# An antibody at the helix and loops of a Beggiatoa acetyltransferase

A phenylalanine sits on a helix of Beggiatoa N-acetylglutamate synthase, with small hydrophobic residues and a lysine close by. This acetyltransferase is our target, and the binder is an antibody Fv. Every structure and outcome here is a model's prediction, plausible but untested by experiment.

Target: MAFISVAEPDDLSRIQRLLIDCHLPFEDLTPAHLQRFWVVKQGLTCIASIGLEEWGDIGLLRSLAVRFPHRNNDLASELVDMAELYAKDQKLKALYLLTTTAVAFFSKRHYQLITRENFPEVLKQTAEFHSLCPATAVCMWKPL

Starting antibody: VH: QVQLQQWGAGLLKPSETLSLTCGVYGEPINLYIWSWVRQPPGKRLEWIGEILPSIIKNYHPSLKSRVTISLDMSKNQFSLNLTSVTAADTAVYFCARNPDPFDDNHAPWGQGTLVTVSS VL: DIQMTQSPSFVSASVGDRVTITCRASQGIYGPPAWYQQKPGKAPKLVIYATDELESGVPSRFSGSGSGTEFTLTISSLQPEDFATYYCQHQGGRWSFGQGTKLEIK

Predicted starting complex, target first:
């Protein structure tokens, strides 16, 4: 049973290392982001993460990562569950995300595809949308 | 447990339409991205395009005007059409499932179909 | 689009040799390349997935590494059954394959 916790300020470099090792965007992370990050740690190593950016009454999921030896353990699902529960508690109306490789995973969790044109304008200003994710990334969303 | 089997005509004349079908066994096709790849004799693998059920089709820019990838949910199949073929389209064609980093990480390929376009 | 460039195009080596194949991406990539082995008349067989992870059934003499725009496949002690053409592949978004490296055993 993995223990999920909210990221602490000292976890910034550990989260960045996880994202680097998983080949995910990491350059825009700040200590302020970590208030909405959930992590799984094993000793001093971060083995999984998810982040949430709140934009008015909607959220952007980001930085979902799990290190290779742990990918068969439902950690990604548990992290998404945690972020969704938080988002519902905060009265967010929907969650959005961009992905190149995890479409099937999010589809099974009832995220639906949305075109880049129909992606919320406020989220188009994020570093994830604007510069960090490739233009070919698939946009998905789920009402809460 | 996912298996891909493919079929279609292997000998074409110039200007005809190449039509191949890939049957998916063991998983429903609506939750995954599916690709076609080809390999001309003695040349490298060339990605042709992909389909994501209902919404997104992406094609290699050099083939975009001639290629259609489509999906039949009732038969659990997806297909490739390539119009106006020439000898340059002679290749072994493969279907494949795109990998997913949080799901089964084994990305199956079909057995391959040699398509020859007469000169 | 990401272009993948392999080197060398051809390797002739002896059993027991260490062989390294390099793949360079045209820009930084998200998602590490996969490496495939292909023997004549066969579909490509996945060897390395997610940077340095061996596919099930692949001998431990195979390894992968790399970061940024440069990635390698290494065979630490070449065996006769390793004769094949090797391809790197970028898997994020649209797939892109390298030109291939044909490995022949002396």

Numbering runs sequentially along each chain. Each mutant is compared with the parent, the best design so far.

## Along the helix and the R71 side

Problem: Does heavy-chain L31E help or hurt binding?

Solution: It is predicted to help, and becomes the parent. Glutamate packs against target K108 much as leucine does. The gain may come from CDR-H3, where heavy-chain D103 now hydrogen-bonds to target N72, and heavy-chain D104 touches target P69 and forms a salt bridge with R71.

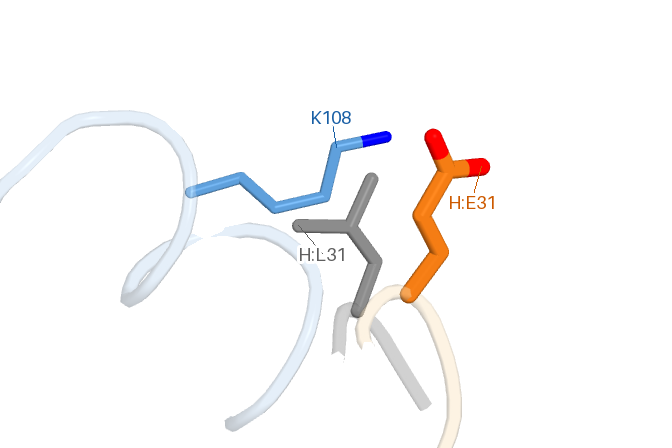
Heavy-chain L31E beside target K108, with the old side chain overlaid in gray, the new one orange and target residues blue. Each close-up shows one of several predicted models, with close polar atoms joined by dashes; the text follows the consensus of the predictions, so the two can differ.

Problem: Is heavy-chain P53N with P101I an improvement on the parent?

Solution: Yes, a predicted improvement, and both carry forward. The pose shifts, and the asparagine reaches target L113, which proline does not. The isoleucine packs on target R71 and T101 and makes a backbone hydrogen bond with T101. Losing proline frees a backbone NH, which may help, though neither substitution is tested alone.

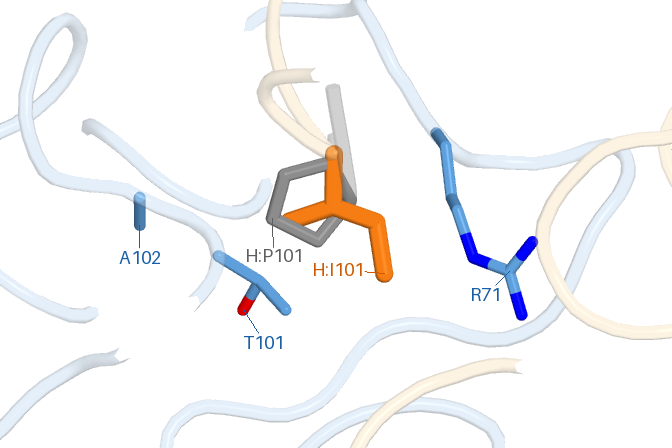
Heavy-chain P101I with target R71, T101 and A102.

Problem: Evaluate heavy-chain D104W with light-chain G93Y: better, worse or equivalent?

Solution: A far worse binder in the model, so the parent stays. The aspartate only grazes target N72, and the glycine grazes target T100, P134 and T136. The mutant cannot be placed reliably, perhaps because one or both rings lack room.

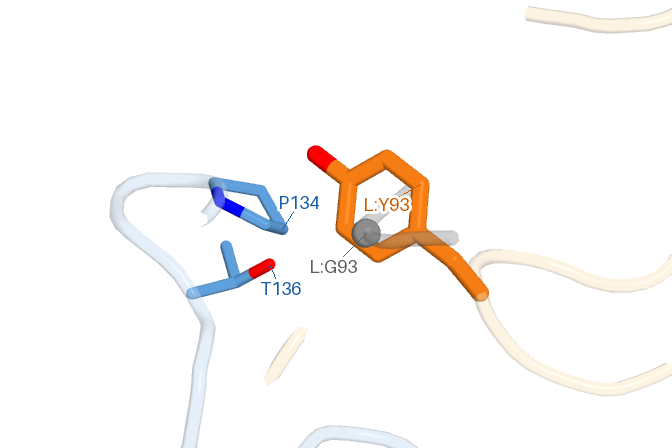
Light-chain G93Y with target P134 and T136.

Problem: Is light-chain E53Y a stronger or weaker binder than the parent?

Solution: Weaker, by prediction, and it is dropped. Glutamate packs on target F68, pairs with R71 and hydrogen-bonds to N72. Tyrosine keeps F68, leans on R71 and bonds to the V66 backbone, but loses the charge pair. Two light-chain contacts with target H23 also go, so the larger ring may be unsettling its neighbors.

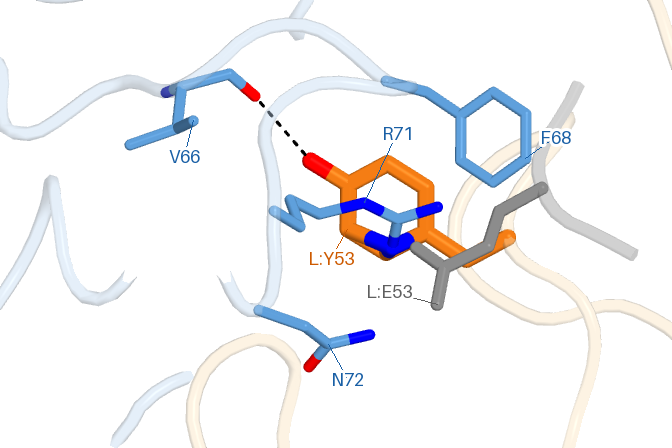
Light-chain E53Y with target V66, F68, R71 and N72.

## Around F105 and K108

Problem: How would binding shift with heavy-chain I55Y and F102G?

Solution: It is expected to weaken greatly, and the parent stands. The isoleucine rests on target L113, while the phenylalanine fills a hydrophobic pocket of target L64, V66, A76, A102 and F105. No dependable pose emerges for the mutant. Glycine would leave that pocket empty, a likely cause, though the tyrosine may contribute.

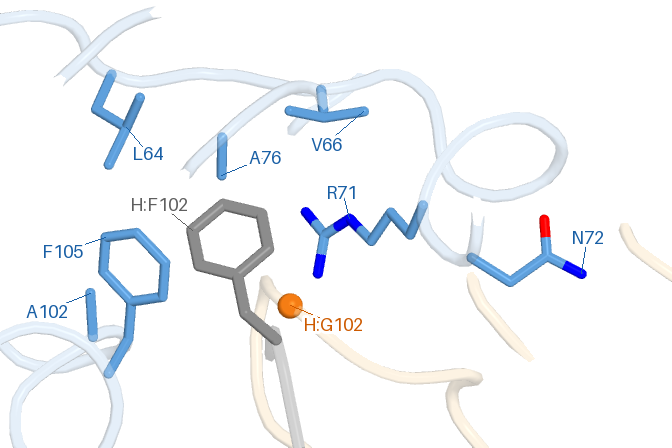
Heavy-chain F102G with target L64, V66, R71, N72, A76, A102 and F105.

Problem: Do heavy-chain E31V and light-chain G93P help or hurt?

Solution: They help in the model, and both join the parent. Valine keeps glutamate's contact with target S107 and adds A104, a natural partner for a nonpolar side chain. Proline packs on target T100 and T136, which glycine only brushes, and may stiffen CDR-L3. Either could explain the gain.

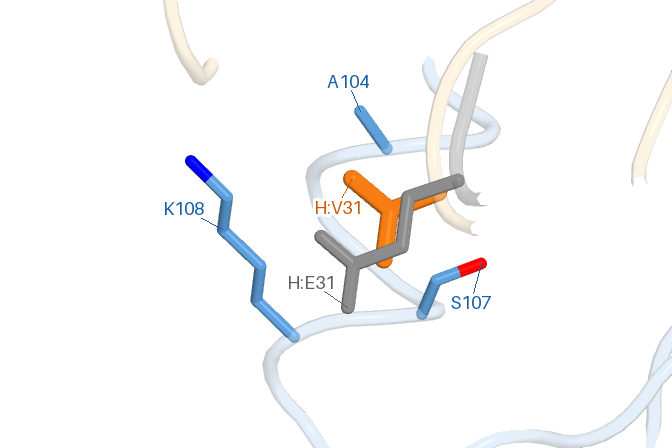
Heavy-chain E31V with target A104, S107 and K108.

Problem: Does heavy-chain I55L with D103R improve on the parent?

Solution: No, it is a large predicted step backward, and is discarded. Leucine keeps isoleucine's contact with target L113. Arginine, however, replaces aspartate's salt bridge to target K108 with two nearby positive charges, and heavy-chain Y32 loses its hydrogen bond to that lysine. Charge reversal is the likelier culprit.

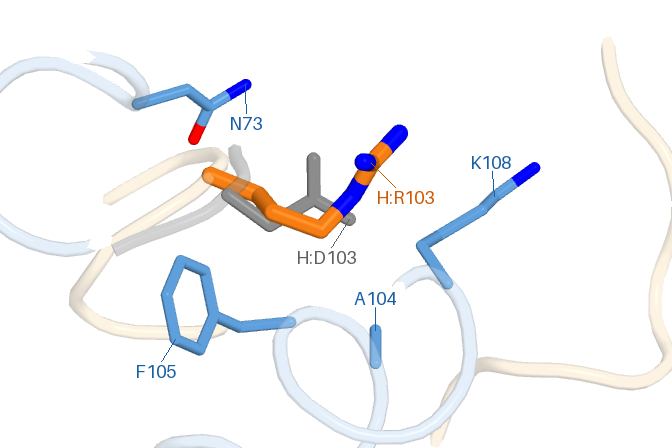
Heavy-chain D103R with target N73, A104, F105 and K108.

Problem: Evaluate heavy-chain L52G with F102Y: better, worse or equivalent?

Solution: A worse binder as modelled, so neither is kept. Leucine covers target V103, L113 and V138, while glycine hardly reaches L113. Tyrosine stays in the pocket and hydrogen-bonds to the target V66 backbone, but loses A65 and A102. The stripped hydrophobic patch, the added hydroxyl or both could be responsible.

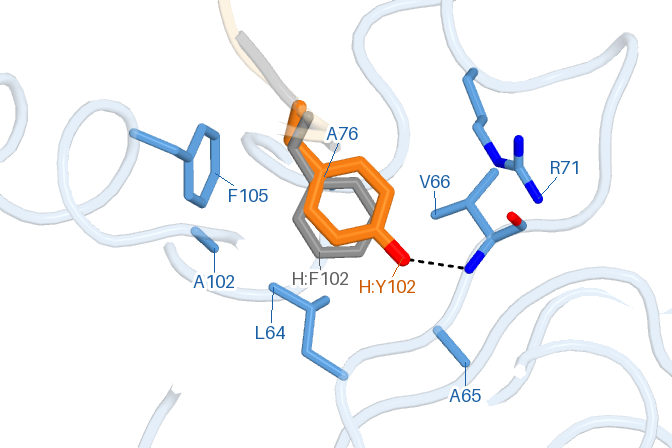
Heavy-chain F102Y with target L64, A65, V66, R71, A76, A102 and F105.

## The H23 and T101 loops and the helix edge

Problem: Is light-chain T51A with E53N stronger or weaker than the parent?

Solution: Neither; predicted binding is about equal, and the parent stays. Alanine gives up threonine's hydrogen bond to target H23, apparently at little cost. Asparagine packs on target F68 just as glutamate does. In this parent the glutamate no longer pairs with target R71, which may make its charge dispensable.

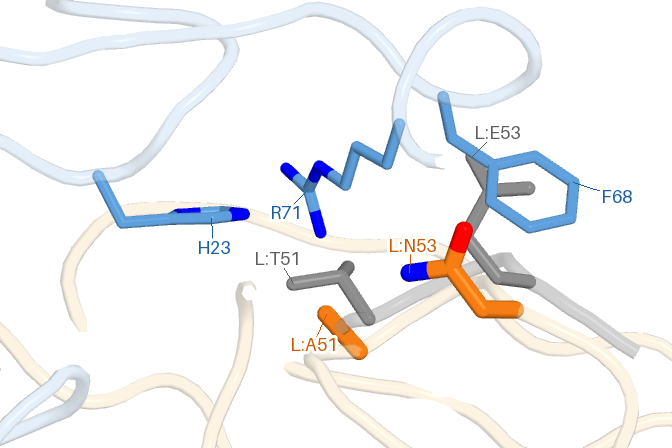
Light-chain T51A and E53N with target H23, F68 and R71.

Problem: How would binding shift with heavy-chain I101N?

Solution: It would likely weaken, so isoleucine stays. Asparagine retains the backbone hydrogen bond to target T101 and adds another bond to it, but loses the packing on R71. Heavy-chain D100 also slips off target F105. Nonpolar bulk seems more useful here than an extra hydrogen bond, which must compete with water.

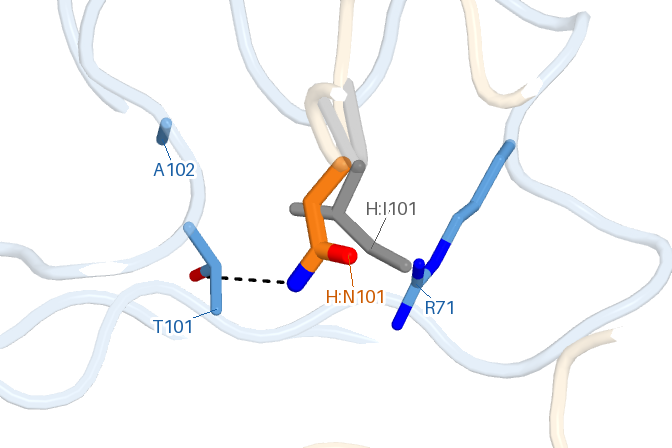
Heavy-chain I101N with target R71, T101 and A102.

Problem: Does heavy-chain V31W help or hurt?

Solution: Neither, the model suggests, and valine remains. Tryptophan keeps target A104 and S107 and adds K108. The position seems open enough to accept a large ring without rewarding it.

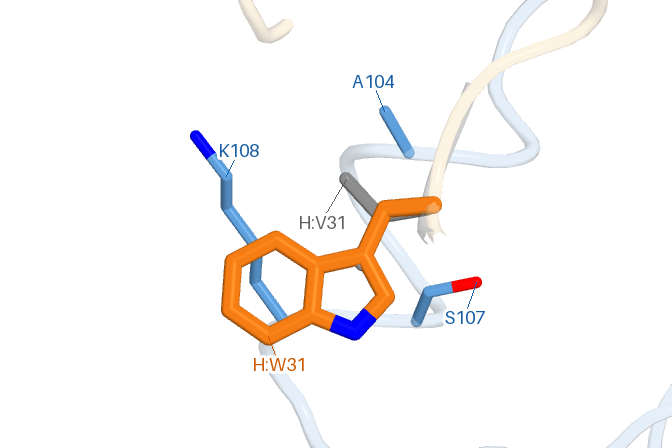
Heavy-chain V31W with target A104, S107 and K108.

## The pocket and its surroundings

Problem: Is heavy-chain F102S with light-chain T51K an improvement?

Solution: No, it is computed to be far worse, and is dropped. Serine keeps only target F105 of the pocket residues, and lysine loses threonine's hold on target H23. The pose shifts, with heavy-chain I101 leaving target T101 for the pocket. Since alanine is tolerated at light-chain 51, the small, polar serine is the stronger suspect, though lysine may add harm.

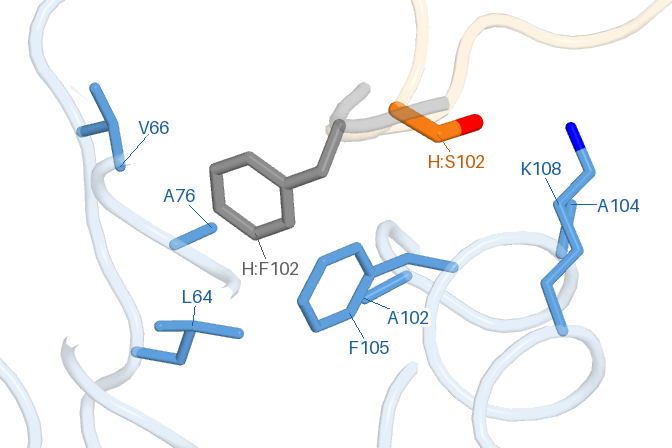
Heavy-chain F102S with target L64, V66, A76, A102, A104, F105 and K108.

Problem: Evaluate heavy-chain F102M with light-chain G31A: better, worse or equivalent?

Solution: Equivalent in prediction, leaving the parent unchanged. Methionine reaches the same pocket residues as phenylalanine, suggesting that hydrophobic filling matters more than aromaticity. Alanine, like glycine, only skims the target near T101.

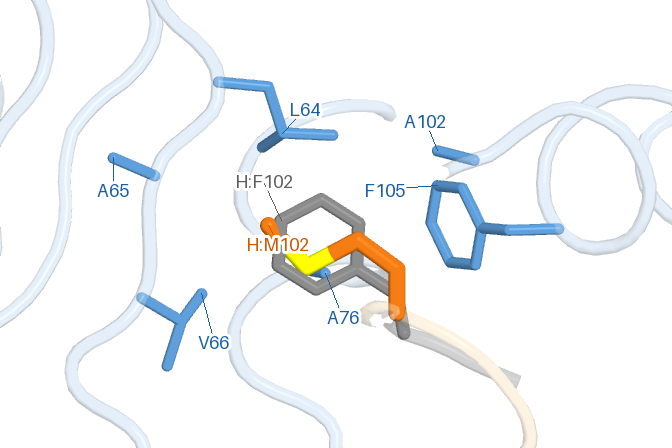
Heavy-chain F102M with target L64, A65, V66, A76, A102 and F105.

Problem: Is heavy-chain V31A with D100P stronger or weaker than the parent?

Solution: Much weaker, by prediction, and neither is kept. The aspartate hydrogen-bonds to the backbone of target V103, A104 and F105, probably capping the start of the helix. Proline cannot do that, and alanine offers less than valine to target A104 and S107. With no trustworthy pose for the mutant, blaming the lost cap remains an inference.

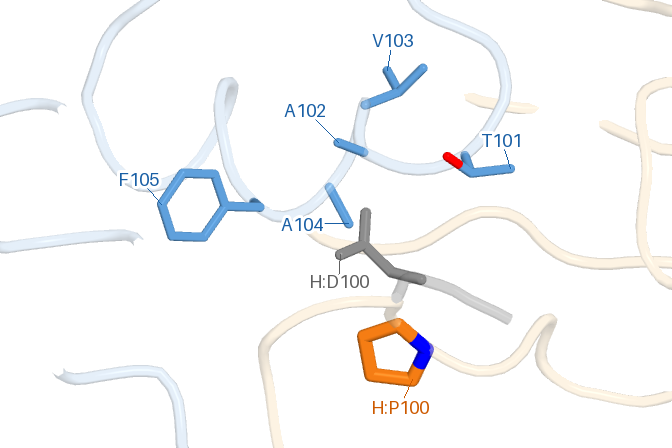
Heavy-chain D100P with target T101, A102, V103, A104 and F105.

Problem: How would binding shift with heavy-chain I55V and light-chain G31A?

Solution: It would probably strengthen, and this mutant becomes the parent. Valine keeps isoleucine's contact with target L113, and alanine remains marginal at target T101. At target H23, light-chain I29 gains packing while light-chain T51 loses its hydrogen bond. These contacts do not clearly explain the gain.

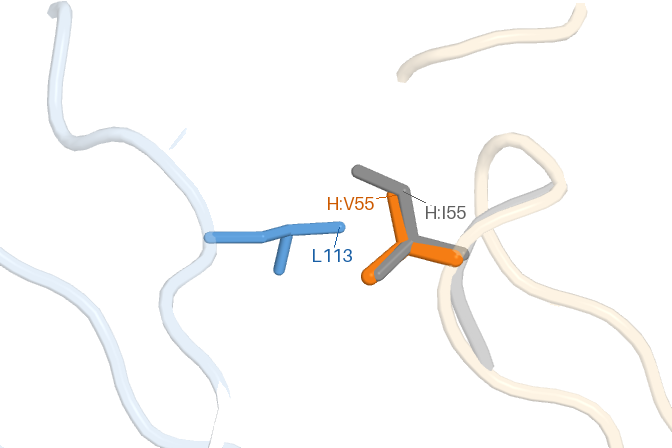
Heavy-chain I55V with target L113.

Problem: Do heavy-chain D103L and light-chain T51P help or hurt?

Solution: They are predicted to hurt, so the parent stays. Leucine preserves packing on target A104, F105 and K108 but forfeits the salt bridge. Proline trades a faint touch of target H23 for F68, while light-chain I29 loses H23 and light-chain Y30 loses target T100. Either substitution could be costly.

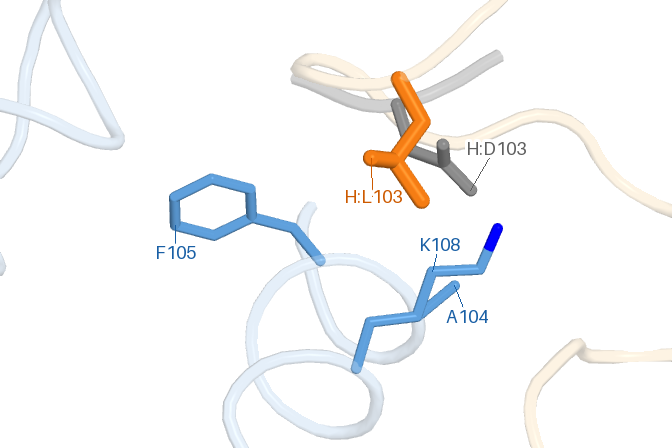
Heavy-chain D103L with target A104, F105 and K108.

## What this target wants

The best design carries heavy-chain L31V, P53N, I55V and P101I, plus light-chain G31A and G93P. It is predicted to bind far better than the start, with a confidently modelled interface.

Final antibody: VH: QVQLQQWGAGLLKPSETLSLTCGVYGEPINVYIWSWVRQPPGKRLEWIGEILNSVIKNYHPSLKSRVTISLDMSKNQFSLNLTSVTAADTAVYFCARNPDIFDDNHAPWGQGTLVTVSS VL: DIQMTQSPSFVSASVGDRVTITCRASQGIYAPPAWYQQKPGKAPKLVIYATDELESGVPSRFSGSGSGTEFTLTISSLQPEDFATYYCQHQGPRWSFGQGTKLEIK

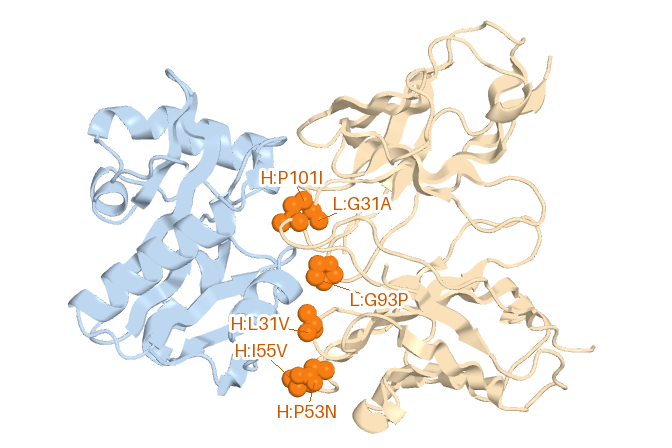
The final complex, with the target pale blue, the binder pale orange and side chains changed from the start as orange spheres.

The predictions favor an interface built on heavy-chain 100 to 103. Aspartate at 100 meets the target's helix backbone, and isoleucine at 101 lies against target R71 and T101. A large hydrophobe at 102, phenylalanine or methionine, fills the pocket beside target F105. Aspartate at 103 pairs with target K108.

Around that core, they favor aliphatic residues at heavy-chain 52 and 55 over the target's V103, L113 and V138 patch, and valine or tryptophan at heavy-chain 31. Light-chain Y30 and P93 cover target T100 and its surroundings, while light-chain 51 and 53 tolerate alanine and asparagine.

The clearest things to avoid are asparagine at heavy-chain 101 and tyrosine at light-chain 53. Paired substitutions also argue, less directly, against an underfilled pocket, a positive charge facing target K108, proline at heavy-chain 100, glycine at heavy-chain 52, and large rings at heavy-chain 104 and light-chain 93 together.